The target is a bacterial acylphosphatase.

Target sequence: MERKRIHARVHGRVQRVAFREYTRREAMRLGLSGWVRNLPDGTVEVQCEGAADNVDLLLAWLSIGSPLSRVTHVEYNETLLQGKTDDPFVIWYAS

Starting binder sequence: NEIKELEELQEKYIRKLVRQLKQNRKEAGAVGGFTFTKESTKKISKIANEYKEEKAEKIKAFQ

This is the structural model for those sequences.
Amino acid sequence: MERKRIHARVHGRVQRVAFREYTRREAMRLGLSGWVRNLPDGTVEVQCEGAADNVDLLLAWLSIGSPLSRVTHVEYNETLLQGKTDDPFVIWYAS
Amino acid sequence: NEIKELEELQEKYIRKLVRQLKQNRKEAGAVGGFTFTKESTKKISKIANEYKEEKAEKIKAFQ
Repeated sequence: MERKRIHARVHGRVQRVAFREYTRREAMRLGLSGWVRNLPDGTVEVQCEGAADNVDLLLAWLSIGSPLSRVTHVEYNETLLQGKTDDPFVIWYAS
Repeated sequence: NEIKELEELQEKYIRKLVRQLKQNRKEAGAVGGFTFTKESTKKISKIANEYKEEKAEKIKAFQ
């Protein structure tokens, strides 16, 4: 089974619109591990990994975003993985 | 109902976006890992913008 990791930065009206909680919910539904956090510049940063098809589903969803969001642009990179991680997907807070 | 229509619209565009992601990867010739360029990101953004436009039209029609 092919696995991969993405690291993405989501631009637009993406903070204060429940974006992180919807991202976590979608990632959990897809069985992905990783994290999501707000950045001081108003963007949302996401890293996730898991089955490549499911990572693609999450990446596609990030371009649409939460119901109240307005995503304008998603920058990302991806890397194929040779191993696996079973860690849960989390919202990453600075606490 | 209106919620179901919005869910179906989103599913339609998720499928389009996944198809474009796979096409971008094929065009880049990636076998292992790669970083998407600004140009390939533009194709994804175009589809996302189409979704936003169609969603806005549906919401307006619900009024």

All complexes here are computer models, and the binding outcomes drawn from them are predicted rather than measured.

## Variant 1: L17E

The starting binder is the first reference for comparison. Its L17, on helix 1, rests against target A60 and I64. What does L17E do?

Prediction: The mutation is computed to be strongly unfavorable. E17 finds no stable partner, the binder shifts, and its L21 loses target L59, A60 and Y76. New contacts at binder positions 34 to 36 do not compensate. The likely cost is stripping water from a carboxylate against a nonpolar surface.

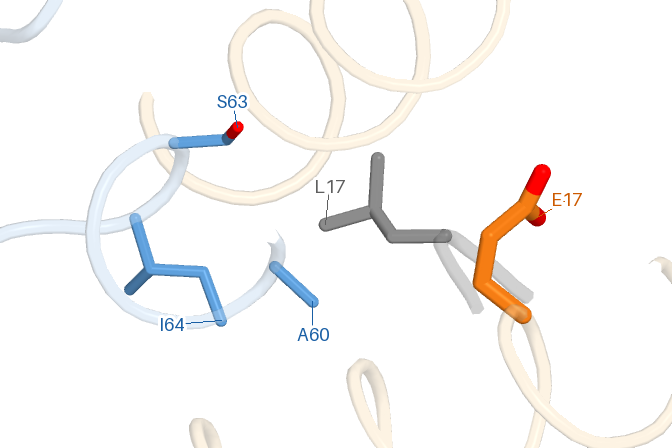
L17E near target A60, S63 and I64, with the old side chain gray, the new one orange and target residues blue. Dashes in these pictures mark polar contacts in a single prediction; a bond that most other predictions lack is treated as absent in the text.

## Variant 2: I14Y

Binder I14, also on helix 1, touches target A60, W61 and I64. How does I14Y compare?

Prediction: I14Y is computed to be highly unfavorable. The tyrosine keeps target W61 and I64 but loses A60, suggesting that the ring cannot settle where the smaller, branched side chain fits.

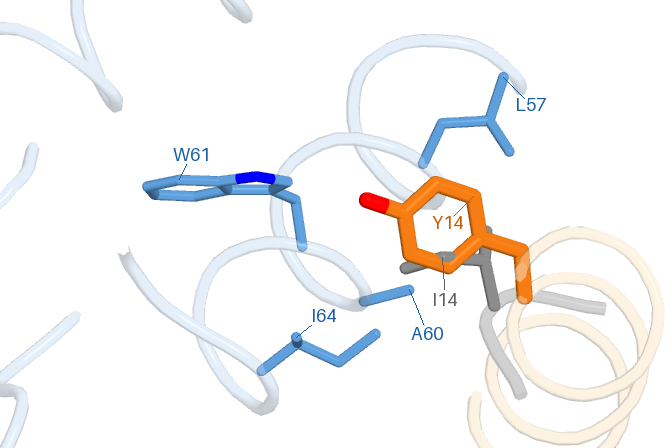
I14Y beside target L57, A60, W61 and I64.

## Variant 3: Q10E

On binder helix 1, Q10 lies against target I64. What follows when Q10E adds a charge with little change in shape?

Prediction: The computed effect is favorable, and this variant becomes the reference. E10 leaves target I64 and sits near the like-charged target E26, while binder F36 gains contact with target E75. These contacts do not readily explain the improvement.

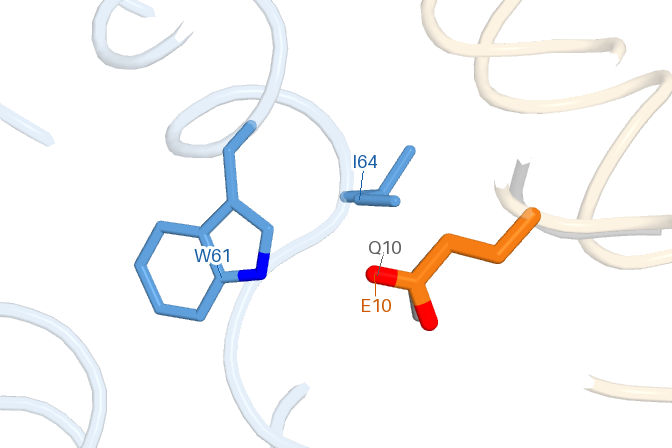
Q10E with target W61 and I64.

## Variant 4: F36D and A48G

Binder loop residue F36 touches target E75, and A48 on helix 2 touches target S63. What happens with F36D and A48G together?

Prediction: The pair is computed to be unfavorable and is dropped. D36 holds no lasting contact, and G48 only grazes target S63. An acid near E75 may be repelled, and glycine may loosen the helix, but the two effects cannot be separated.

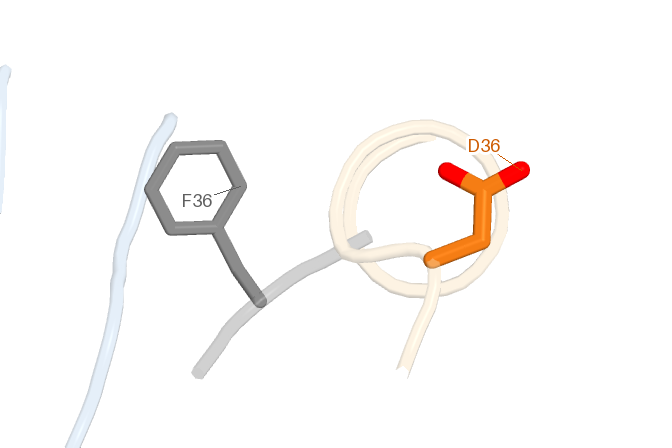
The F36D site, with the old binder overlaid on the new pose.

## Variant 5: V18Y and L21M

On binder helix 1, V18 meets target D56 and L57, while L21 meets target L59, A60 and Y76. How do V18Y and L21M fare?

Prediction: Together they are computed to be unfavorable. Y18 keeps both neighbors and adds a hydrogen bond to target D53, but M21 loses target Y76. Either the bulkier ring or the more flexible methionine could outweigh the new bond.

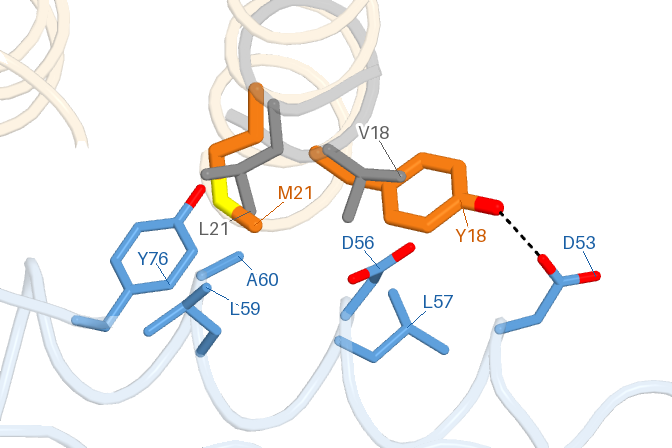
V18Y and L21M among target D53, D56, L57, L59, A60 and Y76.

## Variant 6: K4R

The binder's K4, early in helix 1, has no persistent contact with the target. Does K4R matter?

Prediction: It is computed to be neutral and is not kept. Arginine finds no partner either, as might be expected when one positive residue replaces another outside the interface.

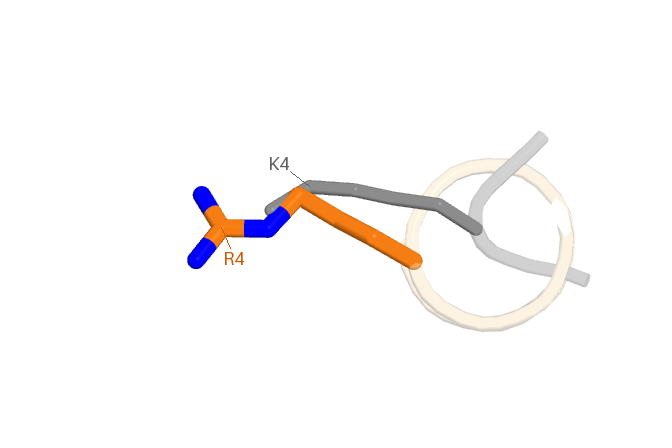
K4R on the binder, with no target residue close enough to show.

## Variant 7: V18H

Binder V18 sits against target D56 and L57. What is the effect of V18H?

Prediction: The result is computed to be very unfavorable. H18 touches the same residues, but binder T41 loses target H73, and binder S45 loses its hydrogen bond to the target T72 backbone. A ring at position 18 may disturb how the binder sits, which would also fit variant 5.

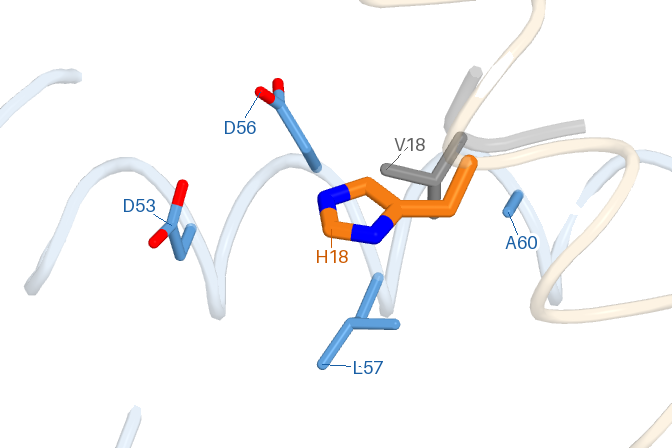
V18H next to target D53, D56, L57 and A60.

## Variant 8: I14Y

With E10 in the reference, binder I14 still contacts target A60, W61 and I64. How does I14Y behave in this setting?

Prediction: Once more it is computed to be strongly unfavorable. Y14 misses target A60, and binder V18 also loses target L57. The ring seems too bulky whether glutamine or glutamate occupies position 10.

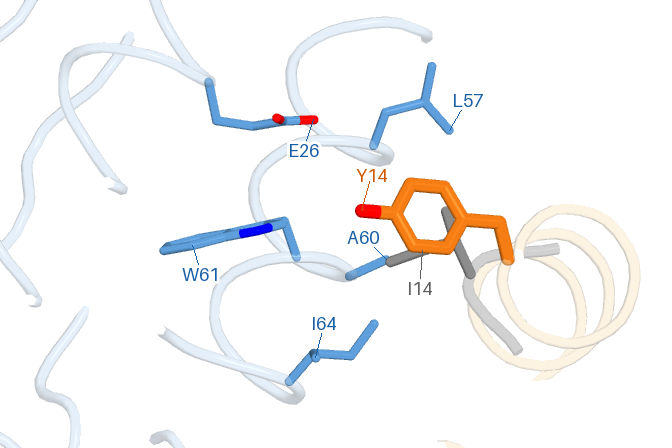
I14Y with target E26, L57, A60, W61 and I64.

## Variant 9: Y51V

From binder helix 2, Y51 leans on target I64. What does Y51V bring?

Prediction: A large unfavorable change is computed. V51 still reaches I64, while binder F36 loses target E75. Valine probably covers less of I64 than the broad ring does, so keeping a contact need not preserve its value.

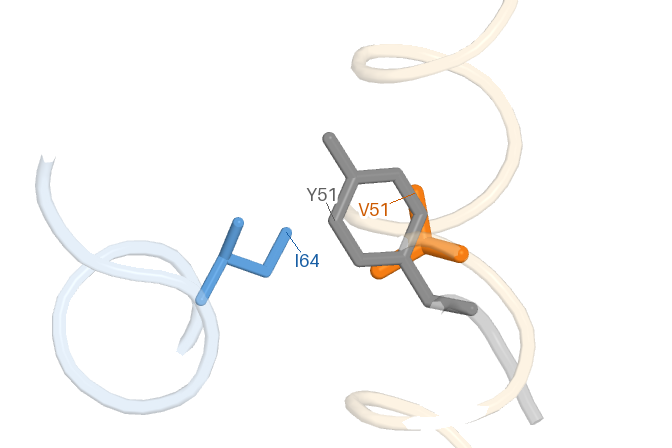
Y51V beside target I64.

## Variant 10: L17E

In the current reference, binder L17 covers target A60 and I64. What does L17E do here?

Prediction: It is again computed to be highly unfavorable. E17 makes no stable contact, the binder moves, and its L21 comes away from target L59 and A60. The repeated pattern suggests that this patch cannot accommodate a buried acid.

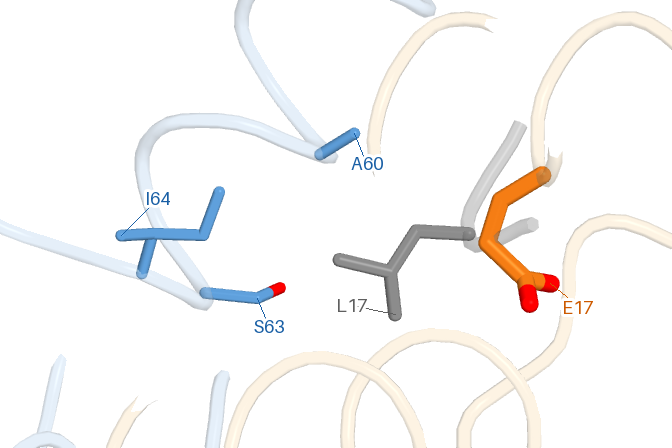
L17E near target A60, S63 and I64.

## Variant 11: L21F and F34N

Binder L21 contacts target L59, A60 and Y76, while F34 on the binder's strand only brushes target N77. What comes of L21F with F34N?

Prediction: The computed outcome is essentially unchanged, so the reference stays. F21 retains the same partners, and N34 has no regular one. Position 21 seems to accept a larger hydrophobe, although opposing effects could be cancelling.

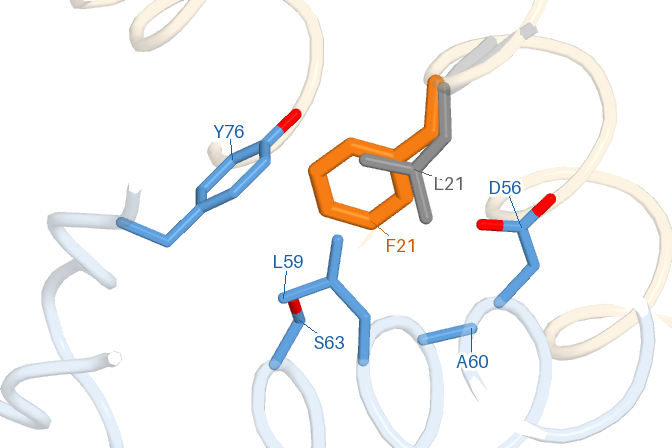
L21F among target D56, L59, A60, S63 and Y76.

## Variant 12: I14V and F36Y

Binder I14 touches target A60, W61 and I64, and binder F36 touches target E75. How does I14V with F36Y compare?

Prediction: This combination is computed to be neutral and is not carried forward. V14 makes only light contact with target L57, A60 and I64, while Y36 lies against target Y76 and hydrogen bonds to it. Both mutations may be harmless, or one may offset the other.

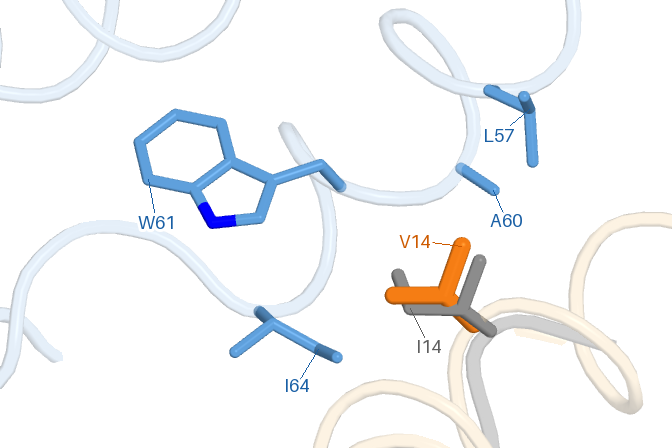
I14V facing target L57, A60, W61 and I64.

## Variant 13: L21I and I44E

Binder L21 rests on target L59, A60 and Y76, and I44 on helix 2 just reaches target S63. What do L21I and I44E do together?

Prediction: The pair is computed to be favorable, and both join Q10E in the reference. I21 keeps target L59 and A60 but gives up Y76, which now hydrogen bonds to binder E44. Binder T41 also bonds to the target V74 backbone. Glutamate plausibly suits the tyrosine hydroxyl, but neither mutation can be credited alone.

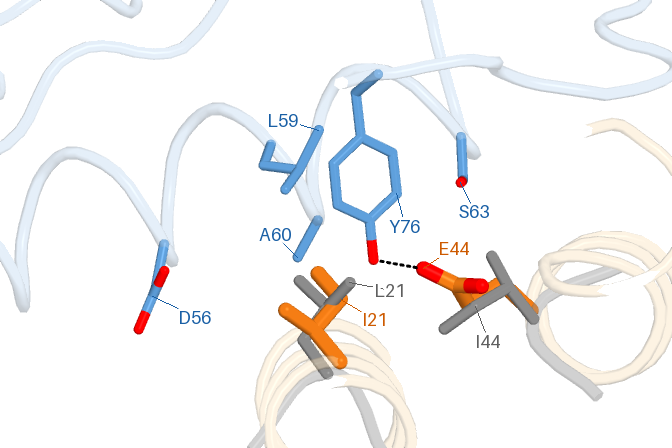
L21I and I44E with target D56, L59, A60, S63 and Y76.

## Variant 14: F36S

Binder F36 now lies against target Y76, and their backbones share a hydrogen bond. What happens when F36S removes the ring?

Prediction: F36S is computed to be favorable and enters the reference. S36 preserves those contacts and adds a side-chain hydrogen bond to the Y76 backbone. Binder G32 and F34 gain backbone bonds with target L80 and E78, respectively, and binder K22 forms a salt bridge with target D53. The small polar residue probably lets the two strands pair more closely.

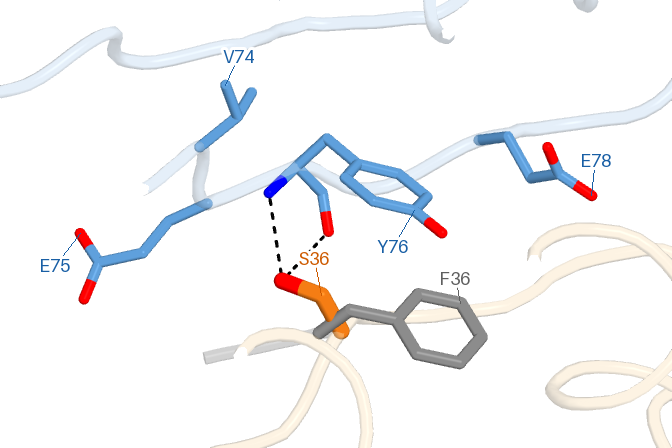
F36S alongside target V74, E75, Y76 and E78.

## Variant 15: I14V

Binder I14 remains against target A60, W61 and I64. What does I14V do on its own?

Prediction: Little change is computed, and I14 stays. V14 lightly touches those residues and target L57, while binder E10 gains contact with target I64. The site apparently tolerates a slightly smaller branched residue much more readily than tyrosine.

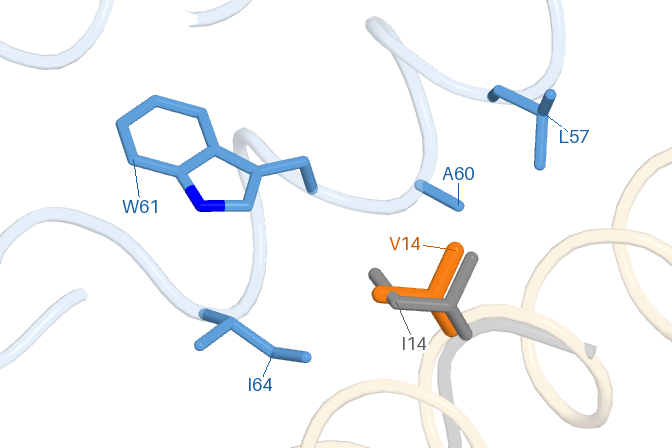
I14V near target L57, A60, W61 and I64.

## Variant 16: R25M

On binder helix 1, R25 forms salt bridges with target D56 and E78, close to the target's positive K4. How does the uncharged R25M fare?

Prediction: Removing the charge is computed to be strongly unfavorable. M25 touches target Y76 and E78, but the salt bridges vanish, as does the backbone bond from binder G32 to target L80. Attraction to the acids likely outweighs repulsion from K4 and may steady the strand pairing.

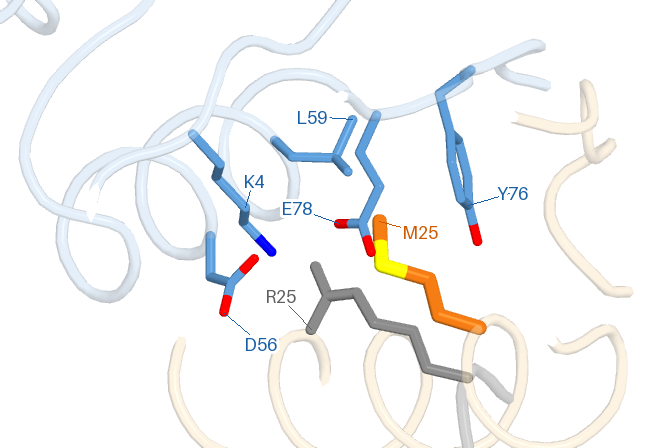
R25M among target K4, D56, L59, Y76 and E78.

## Variant 17: K42E

Binder K42, on helix 2, has no consistent target partner. What follows from the charge reversal K42E?

Prediction: The reversal is computed to be neutral, leaving the reference as it is. E42 also stays free of the target, which probably explains why its charge matters little.

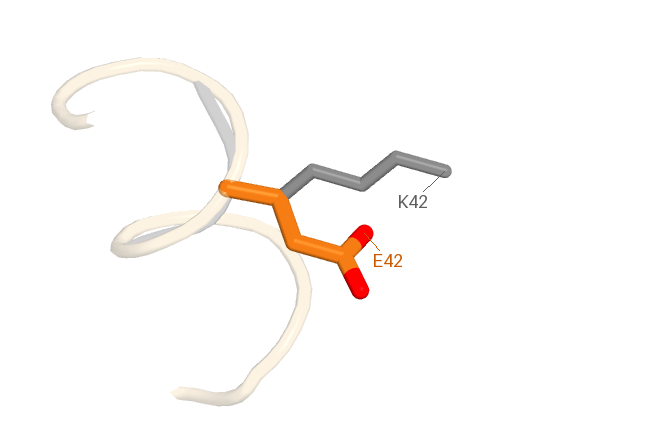
K42E on the binder, with no target residue near enough to draw.

## The resulting design

The best design carries Q10E, L21I, F36S and I44E. It is predicted to bind far more favorably than the starting binder, with a confidently modeled interface.

Final binder sequence: NEIKELEELEEKYIRKLVRQIKQNRKEAGAVGGFTSTKESTKKESKIANEYKEEKAEKIKAFQ

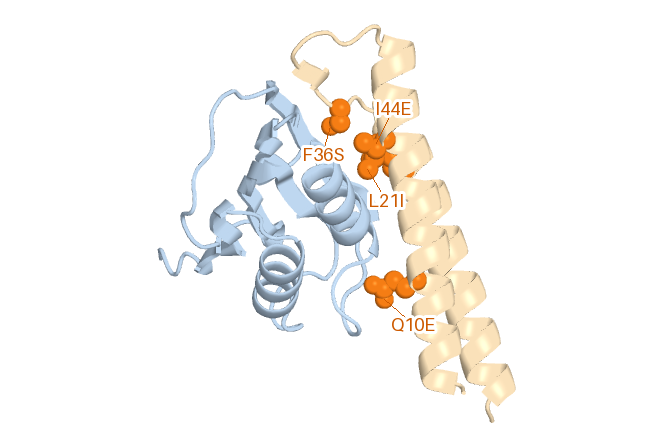
The final complex, with the target pale blue, the binder pale orange and side chains that differ from the start as orange spheres.

## What this target wants

The predictions favor a nonpolar face on binder helix 1, formed by positions 14, 17, 18 and 21, against target L57, L59, A60, W61 and I64. Isoleucine or valine suits 14, leucine 17 and valine 18. Position 21 accepts leucine and, in paired mutations, isoleucine or phenylalanine. From helix 2, tyrosine at 51 covers target I64.

Around this core, the models favor arginine at binder position 25 to bridge target D56 and E78, and serine at 36 to accompany backbone pairing along target Y76 to L80. Binder E44, bonded to target Y76, is favored together with I21. Binder E10 is also favored, for unclear reasons.

The predictions argue against an acid at binder position 17, tyrosine at 14, histidine at 18, valine at 51 and loss of the charge at 25. They also disfavor F36D with A48G, and V18Y with L21M. The mutations at binder positions 4 and 42, outside the interface, make little computed difference.